The target is a bacterial Macro domain-containing protein.

Target sequence: MLKEVTGDILLSTASAIAHGVAPHDNFKQGLALALREQWPGMYKDFRHYCQTYNPKPGGAWSWKGPNSPVIINLFTQEPPTTDQDRPGKASLPNVNHALQALKKELQEHGVKSLALPRLATGVGGLEWEKVYPLLQQALKDLNIPVYIYALYKKGMAAQEA

Starting binder sequence: MSRRERRERIEEKLEELENQREAMRRLPRRMINLLREAIESGGGPDYDQLRRVYRIYMRVRRMFFRTLRELIRELREQ

Computed backbone of the complex, before any changes:
């Protein structure tokens, strides 16, 4: 079940939170920055993972700390062209492959519910109308609630149950 | 600021307060339901998720009182 909600995704009680990143992302803006500030250990481990494995777009990397949701980092975007700035653009093929990886991560972690933003539409540069069908297709066989945070409102809890 | 802009800002804070009040009602129920699920399954509580929901509740509660104080201060500056 996919449901669009309004609110602050950091106040979600979903078992997992997914978001789009680039390989070697430095989490300097937007939701990525908020996640880095909330879970600095995740960011540290993400940087180590990228240095060790040099991942390509089209995959996923999951992290779980004490009292955290499972955080699923979806490699939807190209790495930054310089090492200091924002990620590059997403592409529909990379998003599709990352969503297949998301499906696998959700199953492997026994995730009971998922929250995510409108994936790949901000810095990633894609239209939600093109991303949404890919998300629907990737998750259609999972029997878990999926909450799409369509409109961000800081400090407001979305209705998830 | 204009009267209309001030009224809009006050209405936004009231909307935040109503949302946060409703969340403070739902989140304890979520915790109770997690406990019921553990009892029914015999497997013990998911303590990690209980603590996460509790921490979200506490954050929402802090935001509620912060927004309330800001609204009261704004009304007094008439």
């Amino acid at each position: 079940m996919l449901k669009e909600v309004t609110g602050d995704i950091l106040l979600s009680t979903a078992s997992a939170i997914a978001h789009g990143v680039a390989p070697h992302d430095n989490f300097k803006q937007g939701l990525a920055l908020a996640l880095r500030e909330q879970w600095p250990g995740m960011y540290k481990d993400f940087r180590h993972y990228c240095q060790t494995y040099n991942p390509k777009p089209g995959g996923a990397w999951s992290w779980k700390g004490p009292n955290s949701p499972v955080i699923i980092n979806l490699f939807t975007q190209e790495p930054p062209t310089t090492d200091q700035d924002r990620p590059g653009k997403a592409s529909l093929p990379n998003v599709n492959h990352a969503l297949q990886a998301l499906k696998k991560e959700l199953q492997e972690h026994g995730v009971k519910s998922l929250a995510l933003p409108r994936l790949a539409t901000g810095v990633g540069g894609l239209e939600w109308e093109k991303v949404y069908p890919l998300l629907q297709q990737a998750l259609k066989d999972l029997n878990i609630p999926v909450y799409i945070y369509a409109l961000y409102k800081k400090g407001m809890a979305a209705q998830e149950a | 600021m204009s009267r209309r802009e001030r009224r809009e800002r006050i209405e936004e804070k009231l909307e935040e307060l109503e949302n946060q009040r409703e969340a403070m009602r739902r989140l304890p129920r979520r915790m109770i339901n997690l406990l019921r699920e553990a009892i029914e399954s015999g497997g013990g509580p998911d303590y990690d998720q209980l603590r996460r929901v509790y921490r979200i509740y506490m954050r929402v509660r802090r935001m509620f009182f912060r927004t309330l104080r800001e609204l009261i201060r704004e009304l007094r500056e008439q």

The structures and binding effects described here are plausible, but all were computed rather than measured.

The first step was I56A, a probable improvement in predicted binding. Ile56, on the binder's second helix, had rested against target Leu11 and Thr13, whereas alanine only grazed that loop. The binder shifted: its Glu16 met target Lys154, its Asn19 moved a hydrogen bond from the backbone of target Ala157 to that of Lys154, and its Asp48 let go of target Lys64 and Asn67. I suspect the smaller side chain let the helices settle better. The mutation was carried forward.

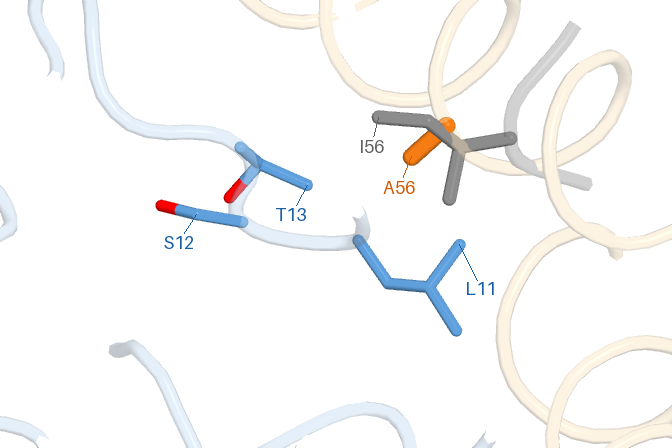
I56A beside target Leu11, Ser12 and Thr13, with the old side chain gray, the new one orange and target residues blue. Throughout, dashed lines are the polar contacts of just the one model drawn; the text counts only contacts that most of the models share.

The D48E variant's predicted grip was about as tight as that of the best design so far. In the shifted pose, binder Asp48 had no lasting partner, and the longer glutamate found none either, so the aspartate stayed.

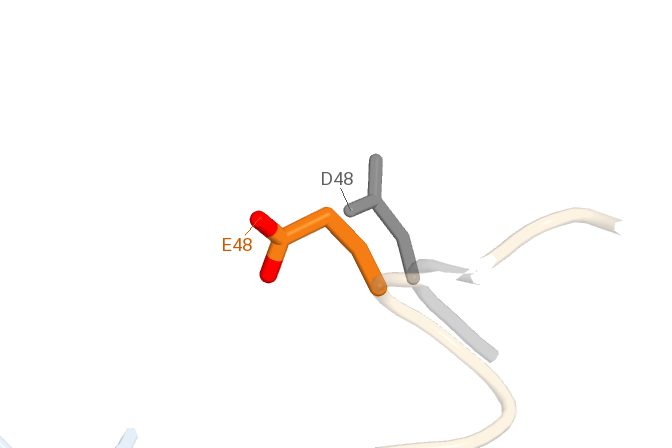
D48E, with no target residue near enough to draw.

Here's my read on R55W: probably a loss in predicted affinity. Both side chains lay against target Asn67 from the second helix, and the variant even added contacts elsewhere, so the contacts don't explain the result. Perhaps a rigid indole suited this polar loop less well than a flexible arginine. Binder Arg55 was retained.

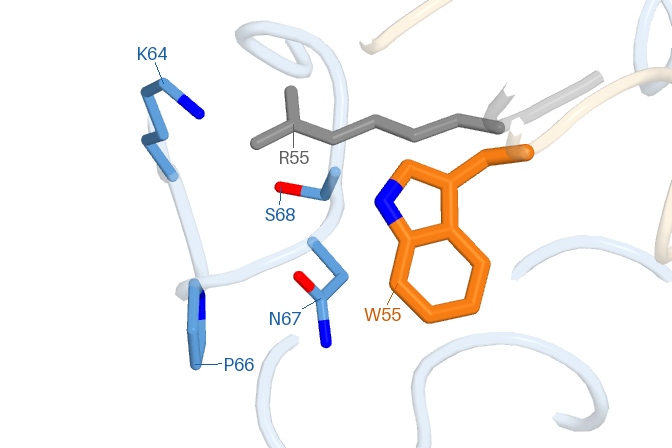
R55W near target Lys64, Pro66, Asn67 and Ser68.

Taken together, E16S+L27P+R59E+M63I appeared to strongly disfavor modelled binding, and the binder could no longer be placed reliably. Its Glu16 had formed a salt bridge with target Lys154, and its Arg59 a hydrogen bond to the backbone of target Leu10, while its Leu27 and Met63 had made only glancing contacts. Losing those polar bonds could have hurt, as could a proline in the first helix, but the effects can't be separated. The set was dropped.

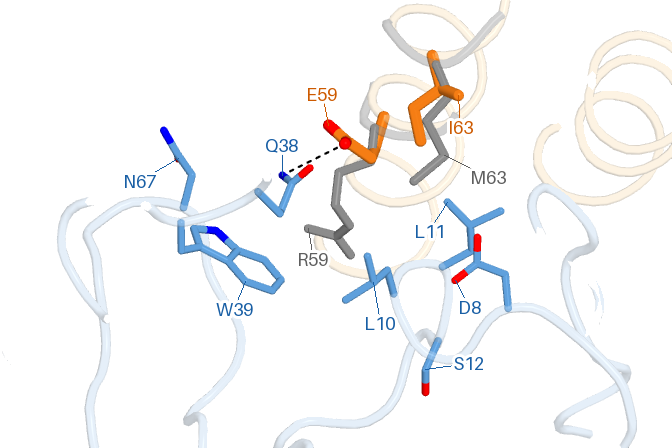
R59E and M63I, with target residues including Asp8, Leu10, Leu11 and Gln38.

The prediction for A23S suggested better binding. Ala23, on the binder's first helix, had only brushed target Gly155 and Ala157. Serine hydrogen-bonded to the backbone of both and sat against Ala157, while binder Arg59 and Met63 gained contact with target Leu10 and Lys154, respectively. A small hydroxyl seems well suited to reaching exposed backbone in a tight space. This became the best design so far.

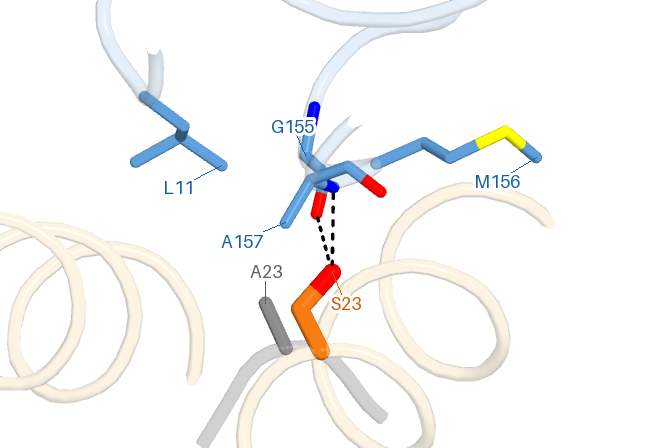
A23S beside target Leu11, Gly155, Met156 and Ala157.

Next came S23F, a probable large impairment in predicted binding. Phenylalanine removed the hydroxyl that had bonded to target Gly155 and Ala157, and no dependable pose emerged. Since alanine had been tolerated without that hydroxyl, the likelier trouble was a ring too big for the gap. Serine stayed.

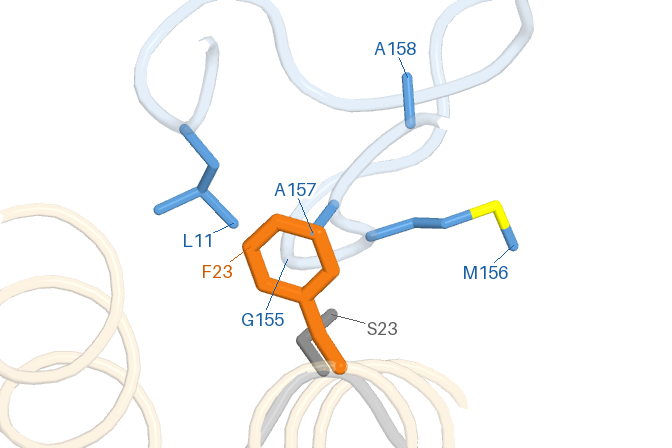
S23F laid onto the earlier design's pose, near target Leu11 and Gly155 through Ala158.

The L27Q variant's grip was predicted to be far looser than before. Binder Leu27, a turn further along the first helix, had been nestled against target Ala157, whereas glutamine made only slight contact with Ala157 and Thr13. An amide is costly to bury without a bonding partner, so I infer that this spot favored a hydrophobic side chain. Leucine was kept.

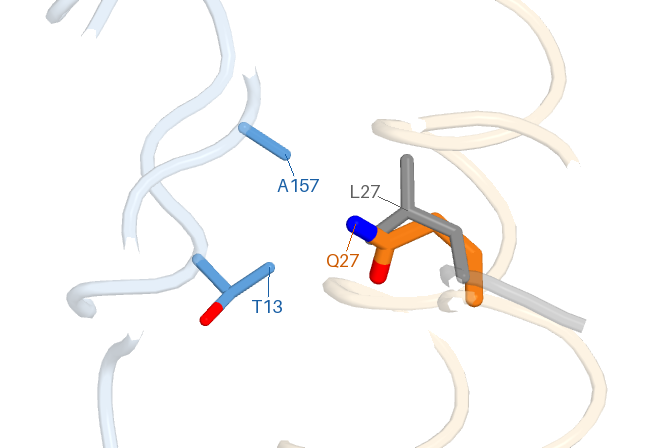
L27Q beside target Thr13 and Ala157.

My read on R59S is a probable loss in computed affinity. From the second helix, binder Arg59 had hydrogen-bonded to the backbone of target Leu10 and lain across Leu10, Leu11 and Gln38. Serine scarcely reached Leu11, and binder Asn19 also lost its bond to target Lys154. Arginine's long stem and hydrogen-bonding tip probably both mattered, and it remained in place.

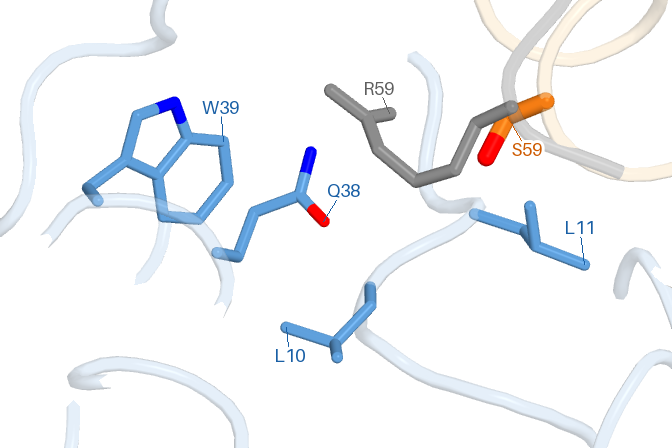
R59S near target Leu10, Leu11, Gln38 and Trp39.

Taken on its own, R30Q appeared binding-neutral in the prediction. Arg30, on the binder's first helix, had hydrogen-bonded to target Thr13 and the backbone of Glu160, while glutamine merely skimmed Thr13. Those bonds apparently added little, perhaps because water competes well for such partners. The mutation was not adopted.

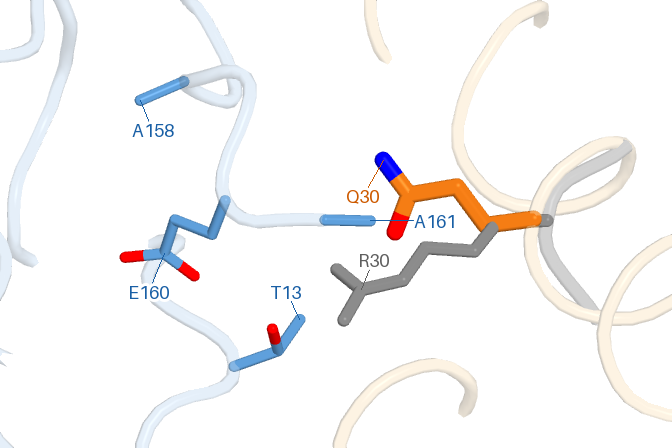
R30Q near target Thr13, Ala158, Glu160 and Ala161.

Modelling N19Q suggested much poorer binding. Binder Asn19 had bonded to the backbone of target Lys154 and fitted against Gly155 and Met156. Glutamine lost the bond and hardly engaged that loop, and binder Glu16 and Arg59 lost their packing against target Lys154 and Gln38, respectively. The amide was the same but one methylene further out, which suggests that exact reach mattered here. Asparagine stayed.

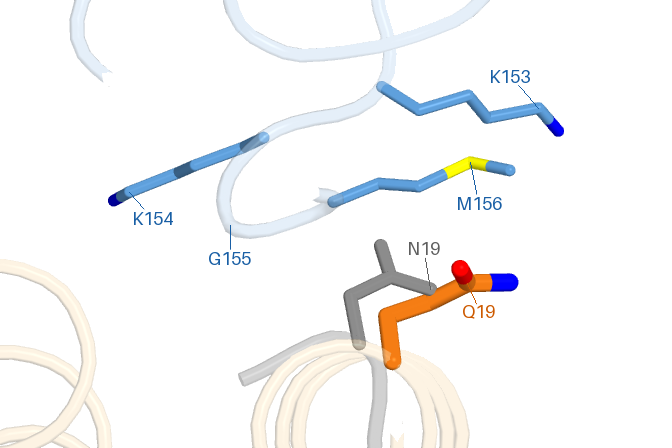
N19Q along target Lys153, Lys154, Gly155 and Met156.

The next step, V53F, was a probable impairment in modelled binding. Valine and phenylalanine both leaned on target Thr13 from the second helix, but with the ring present, binder Gln49 and Arg55 lost their respective hydrogen bonds to target Thr13 and Asn67. The extra bulk may have displaced these neighbors, and the mutation was set aside.

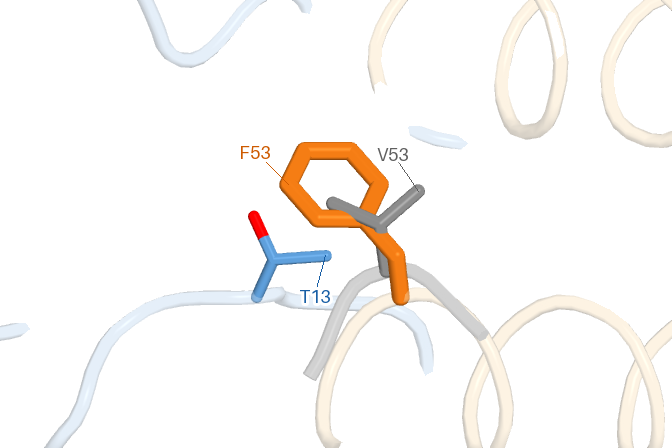
V53F beside target Thr13.

The E16I+Q49E+V53E+R55P variant's computed hold was looser than that of the best design so far. Binder Ile16 still touched target Lys154 but could form no salt bridge. Binder Glu49 lost its hold on target Thr13, although binder Glu53 stayed against that residue. Binder Pro55 gave up the hydrogen bond to target Asn67 and may also have strained the second helix. Any of these could have contributed, and none was kept.

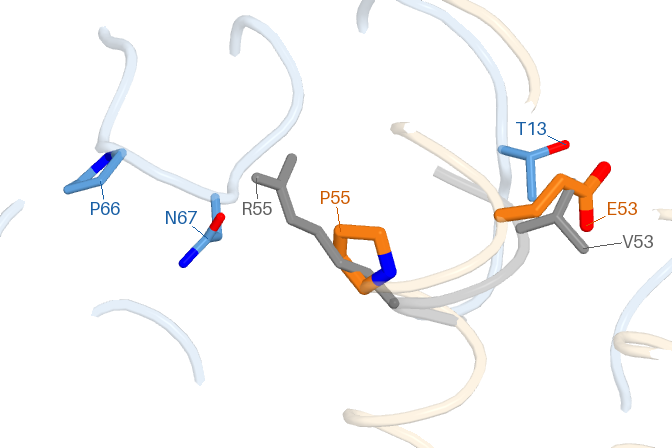
R55P and V53E near target Thr13, Pro66 and Asn67.

I read E15M+E16A+L27Q+R55K as a large loss in predicted affinity. It gave no trustworthy pose. Binder Glu15 and Glu16 had paired with target Lys153 and Lys154, binder Leu27 had covered target Ala157, and binder Arg55 had bonded to target Asn67. L27Q had already done badly alone and might account for much of this, so the step said little about the other mutations. The set was discarded.

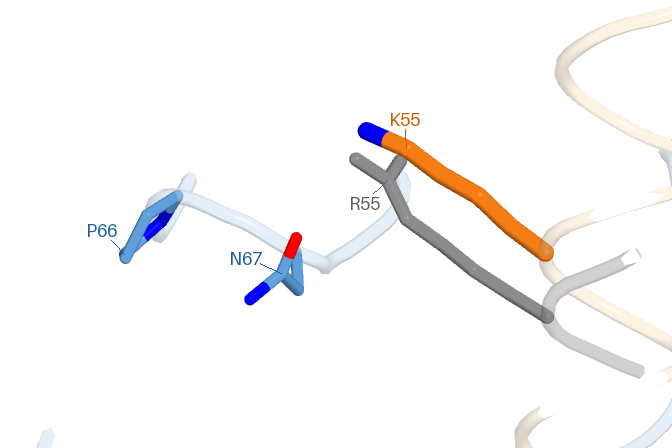
R55K beside target Pro66 and Asn67.

By itself, V53N appeared to disfavor predicted binding. Asparagine largely lost the valine's contact with target Thr13, and binder Gln49 switched its hydrogen bond from that threonine's side chain to its backbone. Together with the phenylalanine result, this suggests a preference for a compact, nonpolar side chain. Valine remained.

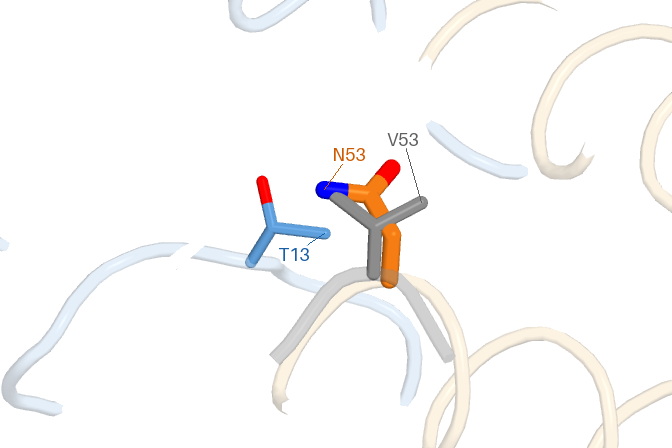
V53N beside target Thr13.

The calculation for R26E suggested essentially unchanged binding. Arg26, on the binder's first helix, had bonded to the backbone of target Ala157 and rested on Gln159, which glutamate only grazed. Meanwhile, binder Arg30 traded its bond to target Thr13 for one to the backbone of Ala158, possibly compensating. A positive charge seemed unnecessary at binder position 26, but the best design so far stood.

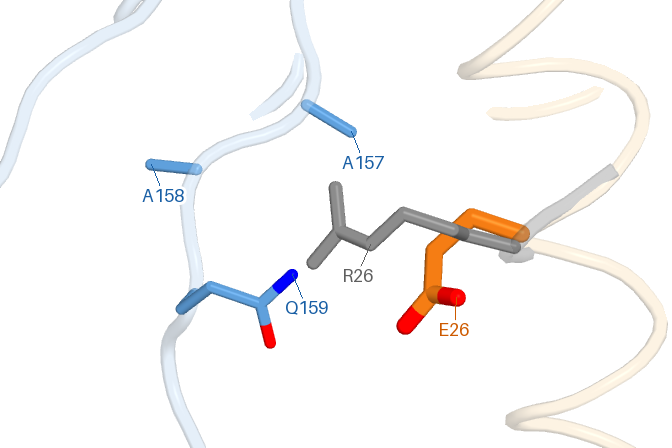
R26E near target Ala157, Ala158 and Gln159.

Then came S23A+R26M+L27F+M58Q, a probable improvement in predicted binding. Binder Ala23 and Met26 gave up their predecessors' hydrogen bonds to the target backbone around Gly155 and Ala157. Instead, Met26 lay against target Ala157, and binder Phe27 spanned target Ala157 and Leu11. Binder position 58 had no persistent contact before or after.

Elsewhere, binder Arg59 gained a bond to the backbone of target Ser12 while losing its packing against Leu10 and Leu11. Binder Met63 reached target Leu10, and binder Gln49 lost its bond to target Thr13. A broader hydrophobic patch may have outweighed the lost hydrogen bonds, though no single mutation can take the credit. All four were carried forward.

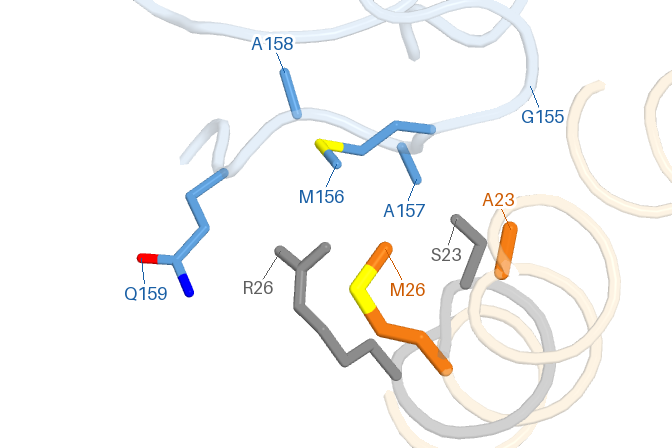
R26M and S23A along target Gly155 through Gln159.

The Q20L variant's expected grip was looser than that of this new design. Glutamine and leucine both sat against target Gly155 from the first helix, and the only contact lost was between binder Met63 and target Leu10. That hardly explains the outcome, though a polar side chain may be more comfortable beside exposed backbone. Glutamine stayed.

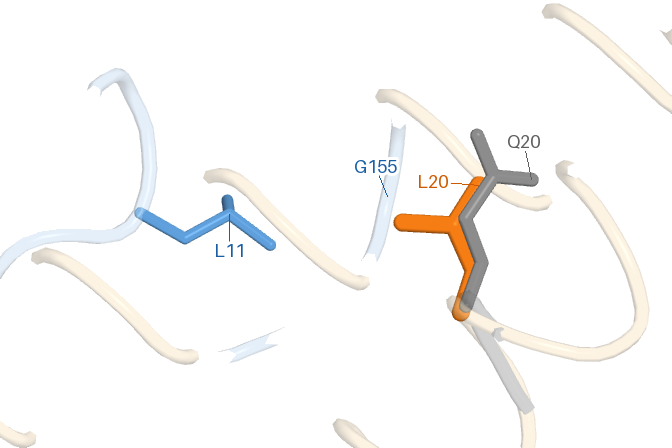
Q20L near target Leu11 and Gly155.

My read on E15D+E16R+R55E+A56V is a probable steep loss in modelled affinity. Binder position 15 had no stable partner either way, but binder Arg16 put a positive charge beside target Lys154, where there had been a salt bridge. Binder Glu55 lost the hydrogen bond to target Asn67, and binder Val56 restored bulk against target Leu11 and Thr13. Binder Asn19 also lost its bond to the target backbone. Repulsion and crowding are both plausible causes, and the set was rejected.

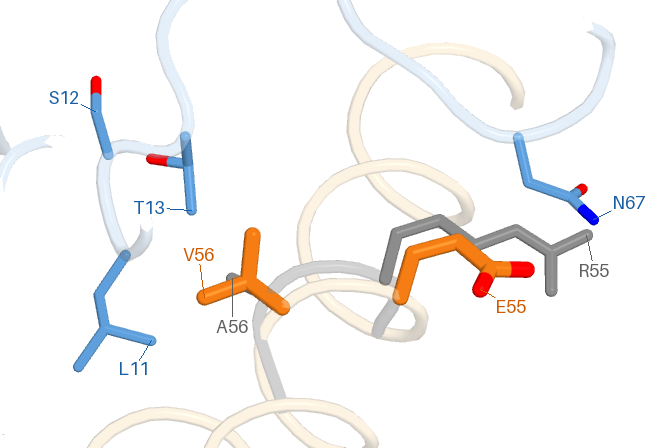
A56V and R55E near target Leu11, Ser12, Thr13 and Asn67.

As a group, M26Q+F27S+R55K+R59V appeared to weigh heavily against predicted binding. Binder Gln26 scarcely met target Ala157, and binder Ser27 lost the ring's contacts altogether. Binder Lys55 stayed against target Asn67 without a hydrogen bond, while binder Val59 touched target Leu11 and Gln38 but could not bond to the backbone of Leu10 or Ser12. The earlier single mutations make binder positions 27 and 59 my main suspects. These changes were not kept.

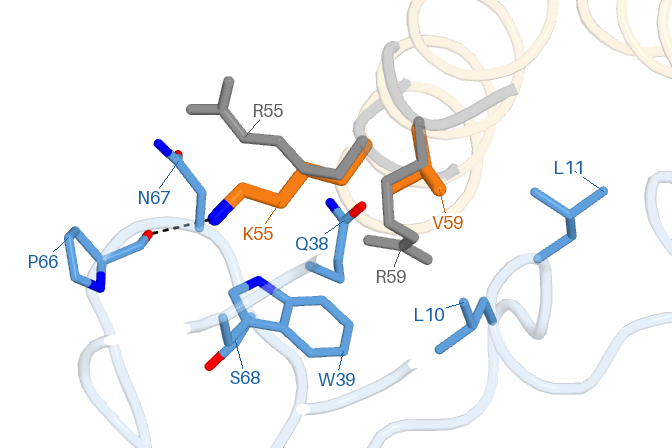
R59V and R55K, with target residues including Leu10, Leu11, Gln38, Trp39 and Asn67.

The best design overall came from the S23A+R26M+L27F+M58Q step. Because binder position 23 had returned to alanine, it differed from the start by R26M+L27F+I56A+M58Q. It was predicted to bind far better than the starting design, with a confidently modelled interface.

Final binder sequence: MSRRERRERIEEKLEELENQREAMRMFPRRMINLLREAIESGGGPDYDQLRRVYRAYQRVRRMFFRTLRELIRELREQ

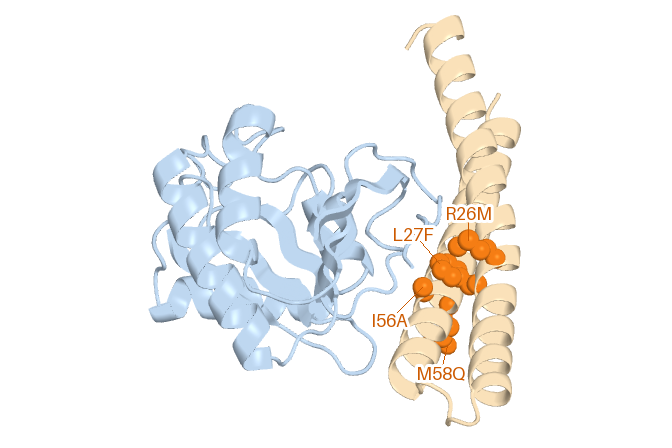
The final complex, with the target pale blue, the binder pale orange and the side chains changed by R26M+L27F+I56A+M58Q as orange spheres.

The predictions favored a binder that hydrogen-bonded to the backbone of the target's loops and covered target Leu11 and Ala157 with hydrophobic side chains. On the binder's first helix, that meant Asn19 for its precise reach to the backbone of target Lys154, glutamine at 20, and a small alanine or serine at 23. Binder position 27 called for a hydrophobic residue, with Phe27 and Met26 appearing together in the best design. Binder Glu16 complemented target Lys154, though it was never tested alone.

On the binder's second helix, the predictions favored compact Val53 against target Thr13, a small alanine at binder position 56, Arg55 toward target Asn67, and Arg59 reaching the backbone of target Leu10 and Ser12. Binder Arg52, Val60 and Met63 completed the contact with that loop, although their individual worth was not established. Single substitutions at binder positions 26, 30 and 48 made little difference. The binder changes to avoid, by these predictions, were an aromatic ring at 23, 53 or 55, a polar residue at 27 or 53, leucine at 20, a longer amide at 19 and a short side chain at 59.